# An antibody Fv against a bacterial DUF218 protein

The target was a bacterial DUF218 domain-containing protein, possibly a single domain of the full protein. The site spanned a strand, several helices and nearby loops, mixing hydrophobic patches with charged side chains.

Target sequence: MVVAVILGKRLNDDGSFSEILQRRMSLALQLYKQEKPDYIIVSGGIANPKAGVAEGQKMYDFLVENGVPEKKLIKETESMTTKENAKYTIPMAISLQTNRLILCTSKEHMNRFYLNPYKLFLKAKKKFGGNFELVKYSD

Starting Fv: VH: QVQLVQSGAEVKKPGASVKVSCKAFGYTTTVFDFHWVRQAPGQGLEWVGWIRTIIDKTNYAQKFQGRVTMTRDTSISTAYMELSRLRSDDTAVYYCARDYVTSSYLEIWGQGTMVTVSS VL: DIQMTQSPSSVSASVGDRVTIACRASESISYSVNWYQQRPGKAPQLLIYAARSLESGVPSRFSGSGSGTDFTLTINSLQPEDFATYYCQQDYRNPLTFGGGTKLEIK

Predicted structure:
């Protein structure tokens, strides 16, 4: 079981993607075609109250519009931070019996010194007893 | 083969409380999100709320806020819904239902629990 | 809250007919609609999720379509077991809300 997790970013006030989130979603489509995951988890809550919709919901909408089958998509819409992205999606991956988890985000986020997403996902993997390979996927 | 089995029917007086249980069978994980949905006699479906064990959160429909409490006991794979200060218009069948990994489409339903509130 | 308006409230049809049931959301909800069948005295059963995706084990005579605010459930070539009440439901955001239901009766 190969599962990808796509990390969200704060939406613009009108619910549209920021430039950075648009890059992440373009990267997610590339991942879908190249890695052919069994499932894609889109992860992000309502960080912008003015948008009034979860990042994960808008990311889901984008992938469906661009031809990803709904059967392959899972929404995680309660996380508000990168730490919560890890905390909420790692147990999902374990319940899906994942062998390989692909962590997808933009290169700036993947390489961030503080609150690094890969390190946070490794920590969550250890905490929840995950037995899968964690792989980076960025531009 | 996941199955949800609910506690038996209850008859209550106005002002009382009721606690309905929903036990999950046929899976090995304690990571479940339970929804509660009610249906008054001859009426449609009404969402009461969810409890999401992964994130340790609850979310209740506004009309039930302050009267409903959703809990779980992961050691016995059981979710609970308690509704207080019961009124005659709380008479309904109460269903528990499970989504899969927070997707909020309700794939598996319990058999329902009839709660009758009569004076 | 997102209101789901379902029409018709009831429909009378014969075995073999094609039936279409409509559901309208009070705001755009993309593809975030699910459809349920409820037989008398039974719990609801999921038919369609994400507007158009057929749940496992559901006969192919059921189909869903639409996006945005307007959604349909279509049943091709009705069978005796299809006479039930049908509900749409949005999962775009909390609180989850259901349509008022459509009762499908045998003519």
């Amino acid at each position: 079981m190969v599962v990808a997790v796509i990390l969200g970013k704060r939406l613009n006030d009108d619910g549209s993607f920021s430039e950075i989130l648009q890059r992440r979603m373009s990267l997610a489509l590339q991942l879908y075609k190249q890695e052919k995951p069994d499932y894609i988890i889109v992860s992000g809550g309502i960080a912008n109250p003015k948008a009034g919709v979860a990042e994960g919901q808008k990311m889901y909408d984008f992938l469906v519009e661009n031809g990803v089958p709904e059967k392959k998509l899972i929404k995680e819409t309660e996380s508000m931070t990168t730490k919560e992205n890890a905390k909420y999606t790692i147990p999902m991956a374990i319940s899906l019996q994942t062998n390989r988890l692909i962590l997808c985000t933009s290169k700036e986020h993947m390489n961030r010194f503080y609150l690094n997403p890969y390190k946070l996902f490794l920590k969550a993997k250890k905490k929840f007893g995950g037995n899968f390979e964690l792989v980076k996927y960025s531009d | 083969q996941v199955q949800l089995v609910q506690s038996g029917a209850e008859v209550k007086k106005p002002g009382a409380s009721v606690k309905v249980s929903c036990k999950a069978f046929g899976y090995t994980t304690t990571v479940f999100d339970f929804h509660w949905v009610r249906q008054a006699p001859g009426q449609g479906l009404e969402w009461v709320g969810w409890i999401r064990t992964i994130i340790d959160k609850t979310n209740y429909a506004q009309k039930f806020q302050g009267r409903v409490t959703m809990t779980r006991d992961t050691s016995i794979s059981t979710a609970y819904m308690e509704l207080s200060r019961l009124r005659s218009d709380d008479t309904a069948v109460y269903y528990c239902a499970r989504d899969y990994v927070t997707s909020s489409y309700l794939e598996i339903w319990g058999q329902g629990t009839m709660v009758t509130v009569s004076s | 809250d997102i209101q789901m308006t379902q029409s018709p409230s009831s429909v009378s049809a014969s075995v073999g007919d094609r039936v279409t049931i409509a559901c309208r959301a009070s705001e755009s909800i993309s593809y975030s609609v699910n459809w349920y069948q409820q037989r008398p005295g039974k719990a609801p059963q999921l038919l369609i999720y994400a507007a158009r995706s057929l749940e496992s084990g559901v006969p192919s005579r059921f189909s869903g379509s639409g996006s945005g605010t307007d959604f349909t459930l279509t049943i091709n070539s009705l069978q005796p077991e299809d006479f039930a009440t049908y509900y749409c439901q949005q999962d775009y955001r909390n609180p989850l809300t259901f349509g008022g239901g459509t009762k499908l009766e045998i003519k």

All structures and effects on binding were computed rather than measured, and may not hold in reality. Residues were numbered sequentially along each chain, not by an antibody scheme. Each round modified the best design so far, called the template.

Initially, the heavy chain covered target Ile74, Glu78, Tyr88, Pro91, Met92 and Leu96. The light chain formed hydrogen bonds or salt bridges with target Gln57, Asp61, Glu70 and Lys75.

## CDR-H2 and the CDR3 loops

Round 1 changed heavy-chain Arg52 to Leu in CDR-H2 and gave a much poorer predicted binder. Arginine had only grazed target Thr77 and Glu78, and leucine grazed Glu78 alone. Heavy-chain Val101 gained contact with target Leu96, but heavy-chain Thr102 lost its hydrogen bond to the target Lys75 backbone. Removing a positive charge beside an acidic loop may also have mattered. The template was kept.

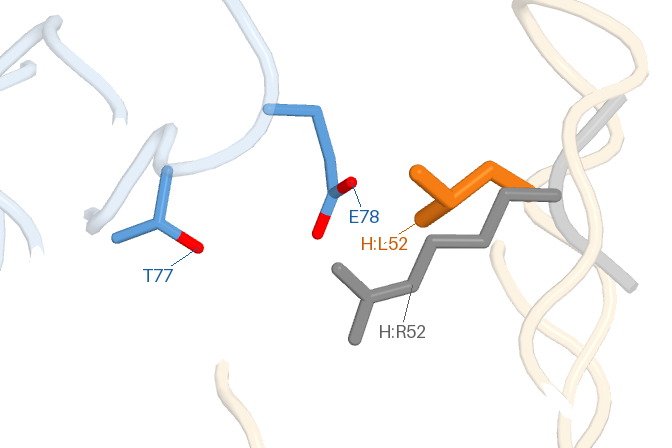
Heavy-chain Arg52 to Leu, with the old side chain gray, the new one orange, and target Thr77 and Glu78 blue. Here and below, any dashes link polar atoms that lie close in one sampled model; a bond that most other predictions lack is treated as absent in the text.

Round 2 combined heavy-chain Tyr100 to Phe with light-chain Tyr92 to Asn, and predicted affinity was about the same. In CDR-H3, the ring lost its hydroxyl and traded target Leu96 for Tyr39 and Ile74. In CDR-L3, the smaller asparagine kept target Gln57 but lost Val53. Neither substitution was adopted.

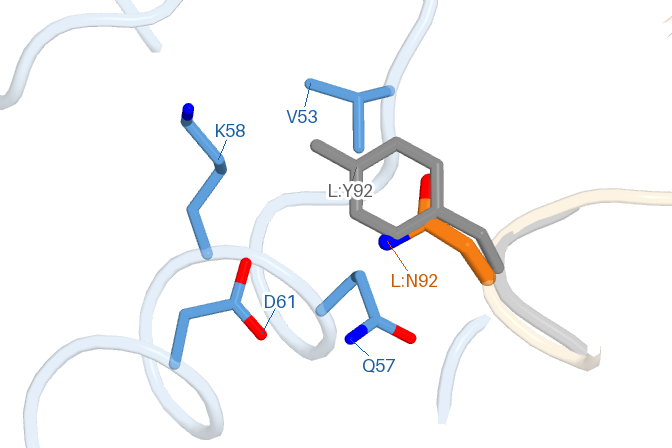
Light-chain Tyr92 to Asn near target Val53, Gln57, Lys58 and Asp61.

In round 3, heavy-chain Trp50 to Asn and heavy-chain Thr102 to Asp were together expected to reduce affinity. The CDR-H2 tryptophan had rested against target Glu78, whereas asparagine made no lasting contact. Aspartate gave up threonine's hydrogen bond to the target Lys75 backbone and its packing against Met92, a nonpolar neighbor probably ill suited to a charge. New salt bridges to target Lys71 elsewhere apparently did not compensate, and the pair was dropped.

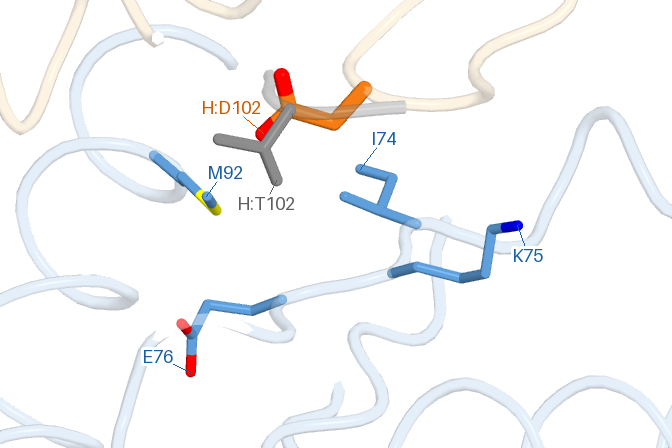
Heavy-chain Thr102 to Asp beside target Ile74, Lys75, Glu76 and Met92.

Round 4, heavy-chain Ile55 to Tyr with light-chain Tyr92 to Leu, produced a poorer predicted binder. The larger CDR-H2 residue kept target Tyr88 and added Met92, while leucine kept target Gln57 but lost Val53. Heavy-chain Val101 and Thr102 both came away from Met92, so the new ring may have displaced existing packing. Despite new hydrogen bonds from CDR-H1 to target Ser95, the template stood.

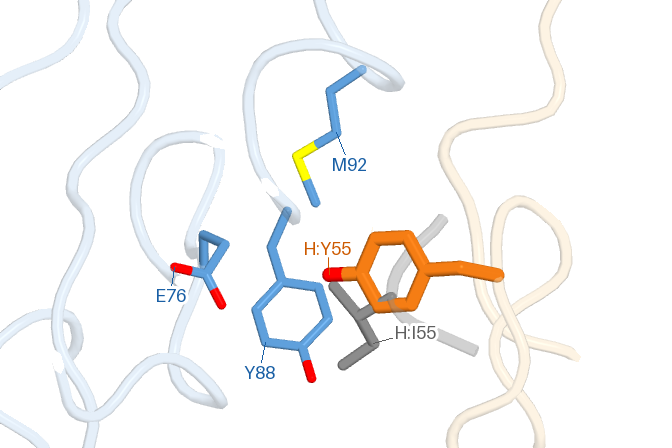
Heavy-chain Ile55 to Tyr near target Glu76, Tyr88 and Met92, with the old binder overlaid on the new pose.

Round 5 paired heavy-chain Tyr100 to Phe with light-chain Tyr92 to Leu, and the design was expected to be a much weaker binder. Phenylalanine met target Tyr39, Ile74 and Leu96. Leucine again retained only target Gln57, and neighboring light-chain Asp91 lost its backbone hydrogen bond to target Lys75. This discarded design differed from round 2 only at light-chain position 92, suggesting that the partly polar surface there tolerated an amide better than an aliphatic group.

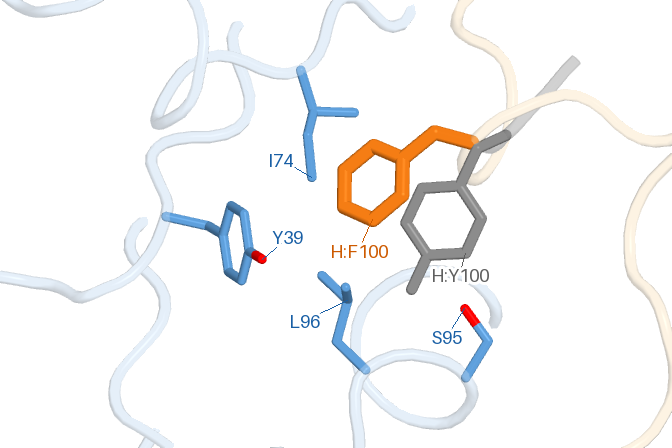
Heavy-chain Tyr100 to Phe among target Tyr39, Ile74, Ser95 and Leu96.

Round 6 introduced heavy-chain Ile55 to Thr and heavy-chain Thr102 to Asp, which were expected to reduce affinity sharply. The original residues had engaged target Tyr88, Lys75 and Met92. The variant could not be placed reliably on the target, so its contacts offered no explanation, and it was set aside.

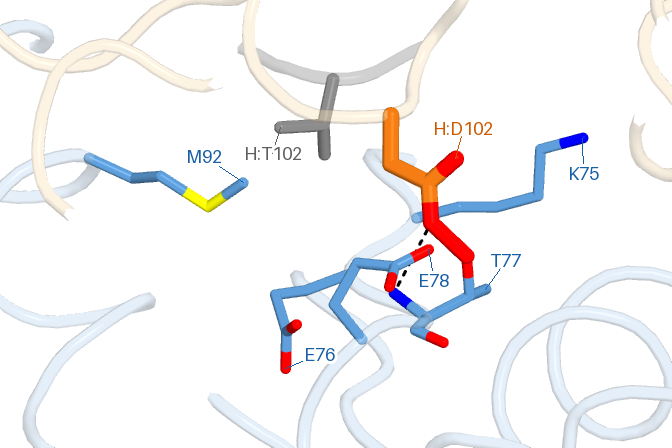
Heavy-chain Thr102 to Asp with target Lys75, Glu76, Thr77, Glu78 and Met92.

## The light-chain loops and neighboring heavy-chain positions

In round 7, light-chain Val33 to Leu and light-chain Pro95 to Leu left predicted affinity essentially unchanged. These CDR-L1 and CDR-L3 positions made no steady target contact before or after. Light-chain Arg93 and Asn94 gained hydrogen bonds to the target backbone, while light-chain Asp91 lost its backbone bond to target Lys75. The template stayed as it was.

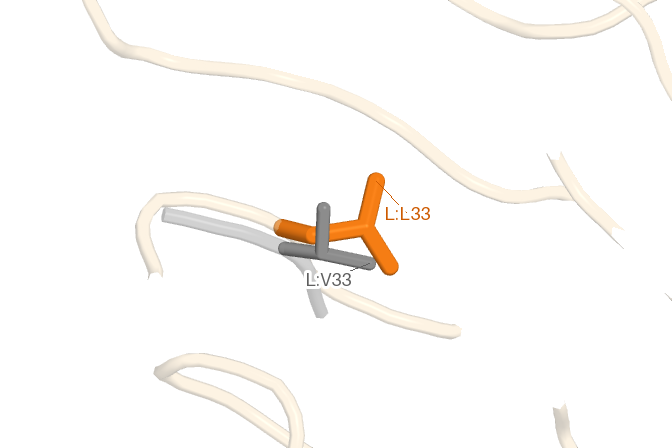
Light-chain Val33 to Leu, with no target residue close enough to show.

Round 8 changed heavy-chain Tyr105 to Arg and light-chain Ser53 to Asn, yielding a better predicted binder. In CDR-L2, serine had merely brushed target Glu70, whereas the longer asparagine lay against Lys71. The CDR-H3 position had no persistent target contact with either side chain, although an indirect effect remained possible. The contributions could not be separated, and both substitutions entered the template.

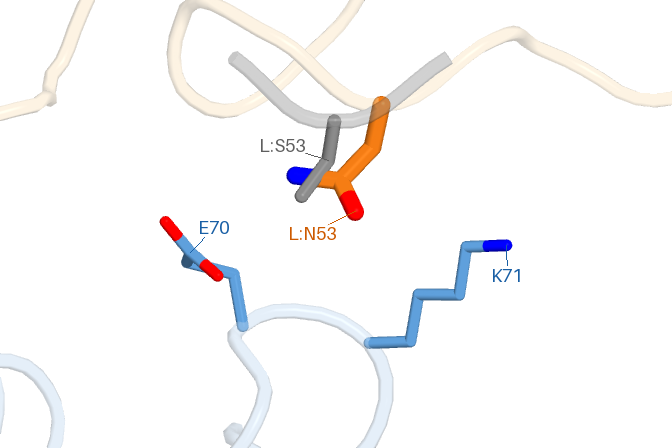
Light-chain Ser53 to Asn beside target Glu70 and Lys71.

Heavy-chain Val101 to Leu, alone in round 9, was expected to enhance affinity. Valine had contacted target Ile74 and Met92, and leucine contacted only Ile74, so the contacts did not explain the gain. The larger CDR-H3 side chain may have filled this hydrophobic patch more snugly. It was carried forward.

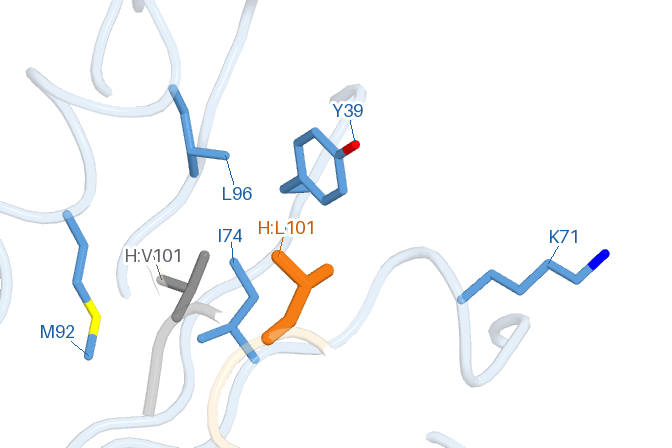
Heavy-chain Val101 to Leu among target Tyr39, Lys71, Ile74, Met92 and Leu96.

Round 10 combined heavy-chain Arg52 to Asp with light-chain Asn53 to Tyr and gave a far poorer predicted binder. Asparagine only skimmed target Glu70 in this template, while tyrosine hydrogen-bonded to it and packed against both Glu70 and Lys71. Aspartate, however, lost arginine's marginal contacts with target Glu76 and Glu78 and was plausibly repelled by them. That reading agreed with round 1, though the tyrosine could not be cleared of blame. Neither was retained.

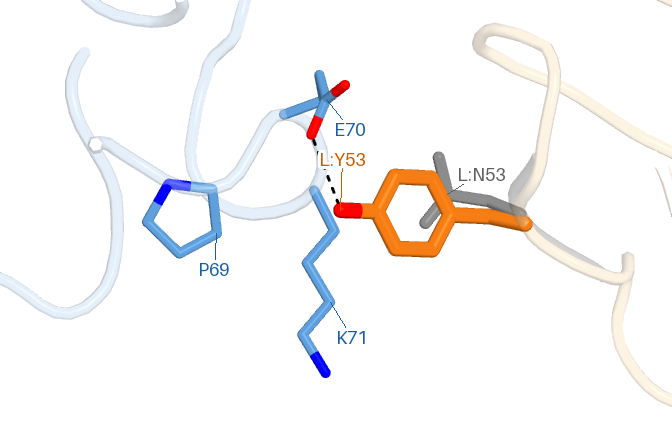
Light-chain Asn53 to Tyr near target Pro69, Glu70 and Lys71, with the old binder overlaid on the new pose.

## Contacts along the target's helices and loops

With heavy-chain Thr29 to Phe and light-chain Ser32 to Asn, the round 11 design was expected to be a weaker binder. In CDR-L1, asparagine preserved the hydrogen bond to target Gln57 and added one to Asp61. In CDR-H1, phenylalanine could not replace threonine's hydrogen bond to target Ser95, and heavy-chain Val31 lost target Met92. These losses may have outweighed the gain, and the template was kept.

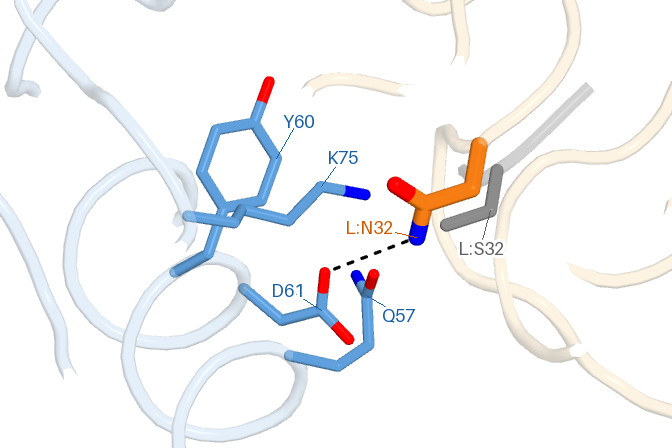
Light-chain Ser32 to Asn near target Gln57, Tyr60, Asp61 and Lys75.

Round 12 made heavy-chain Ile55 to Asp and light-chain Arg93 to Lys, and the result was expected to be a stronger binder. Isoleucine had simply leaned on target Tyr88. Aspartate kept that contact, hydrogen-bonded to the tyrosine and formed a salt bridge with target Lys87. Nearby, heavy-chain Arg52 gained a salt bridge to target Glu76, and both it and heavy-chain Ile54 settled against Tyr88. In CDR-L3, lysine hydrogen-bonded to the target Gly52 backbone, which arginine had hardly reached. Both substitutions were adopted, with their separate effects unresolved.

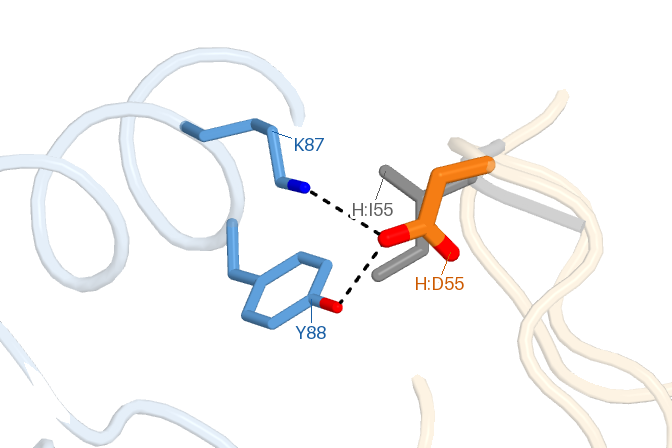
Heavy-chain Ile55 to Asp beside target Lys87 and Tyr88, with the old binder overlaid on the new pose.

In round 13, heavy-chain Val31 to Met and heavy-chain Lys57 to Tyr were expected to reduce affinity greatly. Methionine in CDR-H1 kept target Met92 but lost Pro91. Tyrosine removed lysine's salt bridge to target Glu78, and the bridge from heavy-chain Arg52 to target Glu76 also disappeared. Weakened charge pairing in CDR-H2 was a likely contributor, and the pair was dropped.

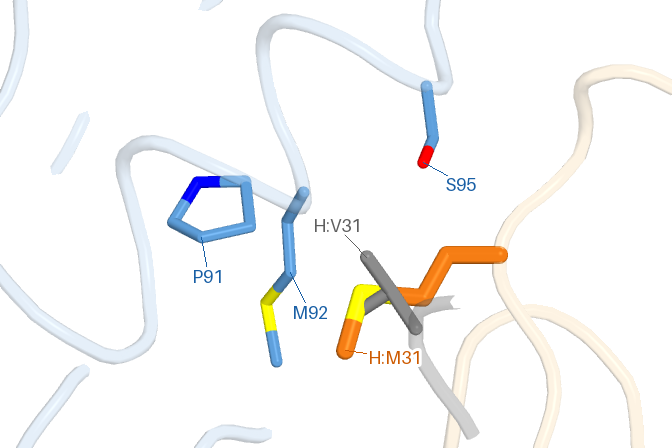
Heavy-chain Val31 to Met near target Pro91, Met92 and Ser95.

Round 14 changed light-chain Lys93 to Ile and gave a comparable predicted binder. The hydrogen bond to the target Gly52 backbone gave way to hydrophobic contact with target Val53, perhaps an even exchange. The template kept lysine.

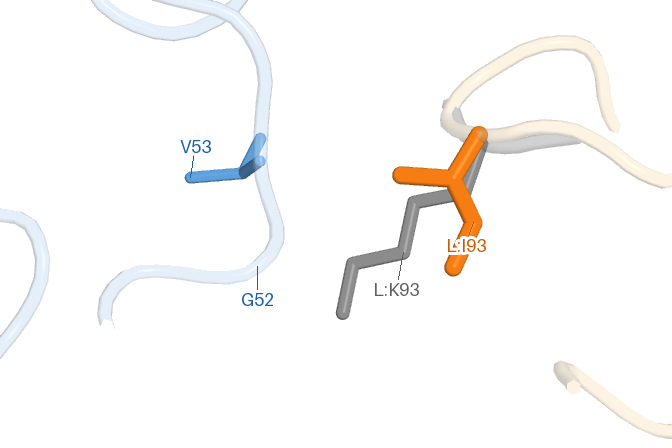
Light-chain Lys93 to Ile beside target Gly52 and Val53.

## The whole interface

The best design came from round 12 and was a far better predicted binder than the start, with a confidently modelled interface. It carried heavy-chain Ile55 to Asp, Val101 to Leu and Tyr105 to Arg, plus light-chain Ser53 to Asn and Arg93 to Lys.

Final Fv: VH: QVQLVQSGAEVKKPGASVKVSCKAFGYTTTVFDFHWVRQAPGQGLEWVGWIRTIDDKTNYAQKFQGRVTMTRDTSISTAYMELSRLRSDDTAVYYCARDYLTSSRLEIWGQGTMVTVSS VL: DIQMTQSPSSVSASVGDRVTIACRASESISYSVNWYQQRPGKAPQLLIYAARNLESGVPSRFSGSGSGTDFTLTINSLQPEDFATYYCQQDYKNPLTFGGGTKLEIK

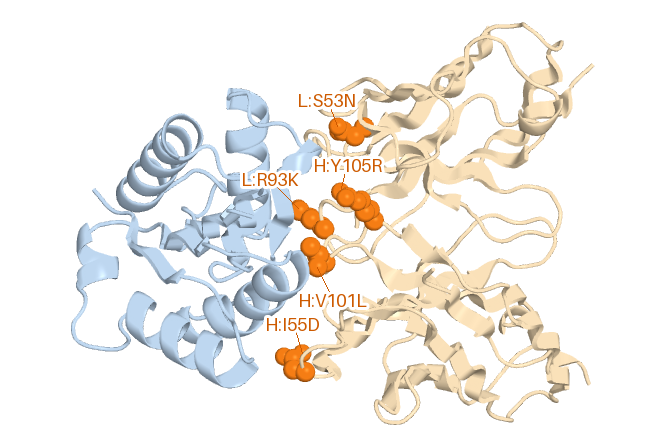
The final complex, with the target pale blue, the binder pale orange and side chains that differ from the start as orange spheres.

On the heavy chain, the predictions favored complementary charges in CDR-H2: Arg52 and Lys57 facing target Glu76 and Glu78, and Asp55 facing target Lys87 and Tyr88. They also favored nonpolar side chains at heavy-chain positions 31, 54 and 101 over the target's hydrophobic patch, with leucine at 101 the only gain isolated to one substitution. Heavy-chain Trp50 covered target Glu78, and the small, polar heavy-chain Thr29 bonded to target Ser95.

On the light chain, the favored design kept Ser30 and Ser32 hydrogen-bonded to target Asp61 and Gln57, and Arg52 and Asp91 paired with target Glu70 and Lys75. Light-chain position 93 accepted either lysine or isoleucine.

The predictions disfavored removing the positive charges from CDR-H2, placing aspartate at heavy-chain position 102 or leucine at light-chain position 92, and enlarging heavy-chain residues 29 or 31, although most of that evidence came from paired substitutions.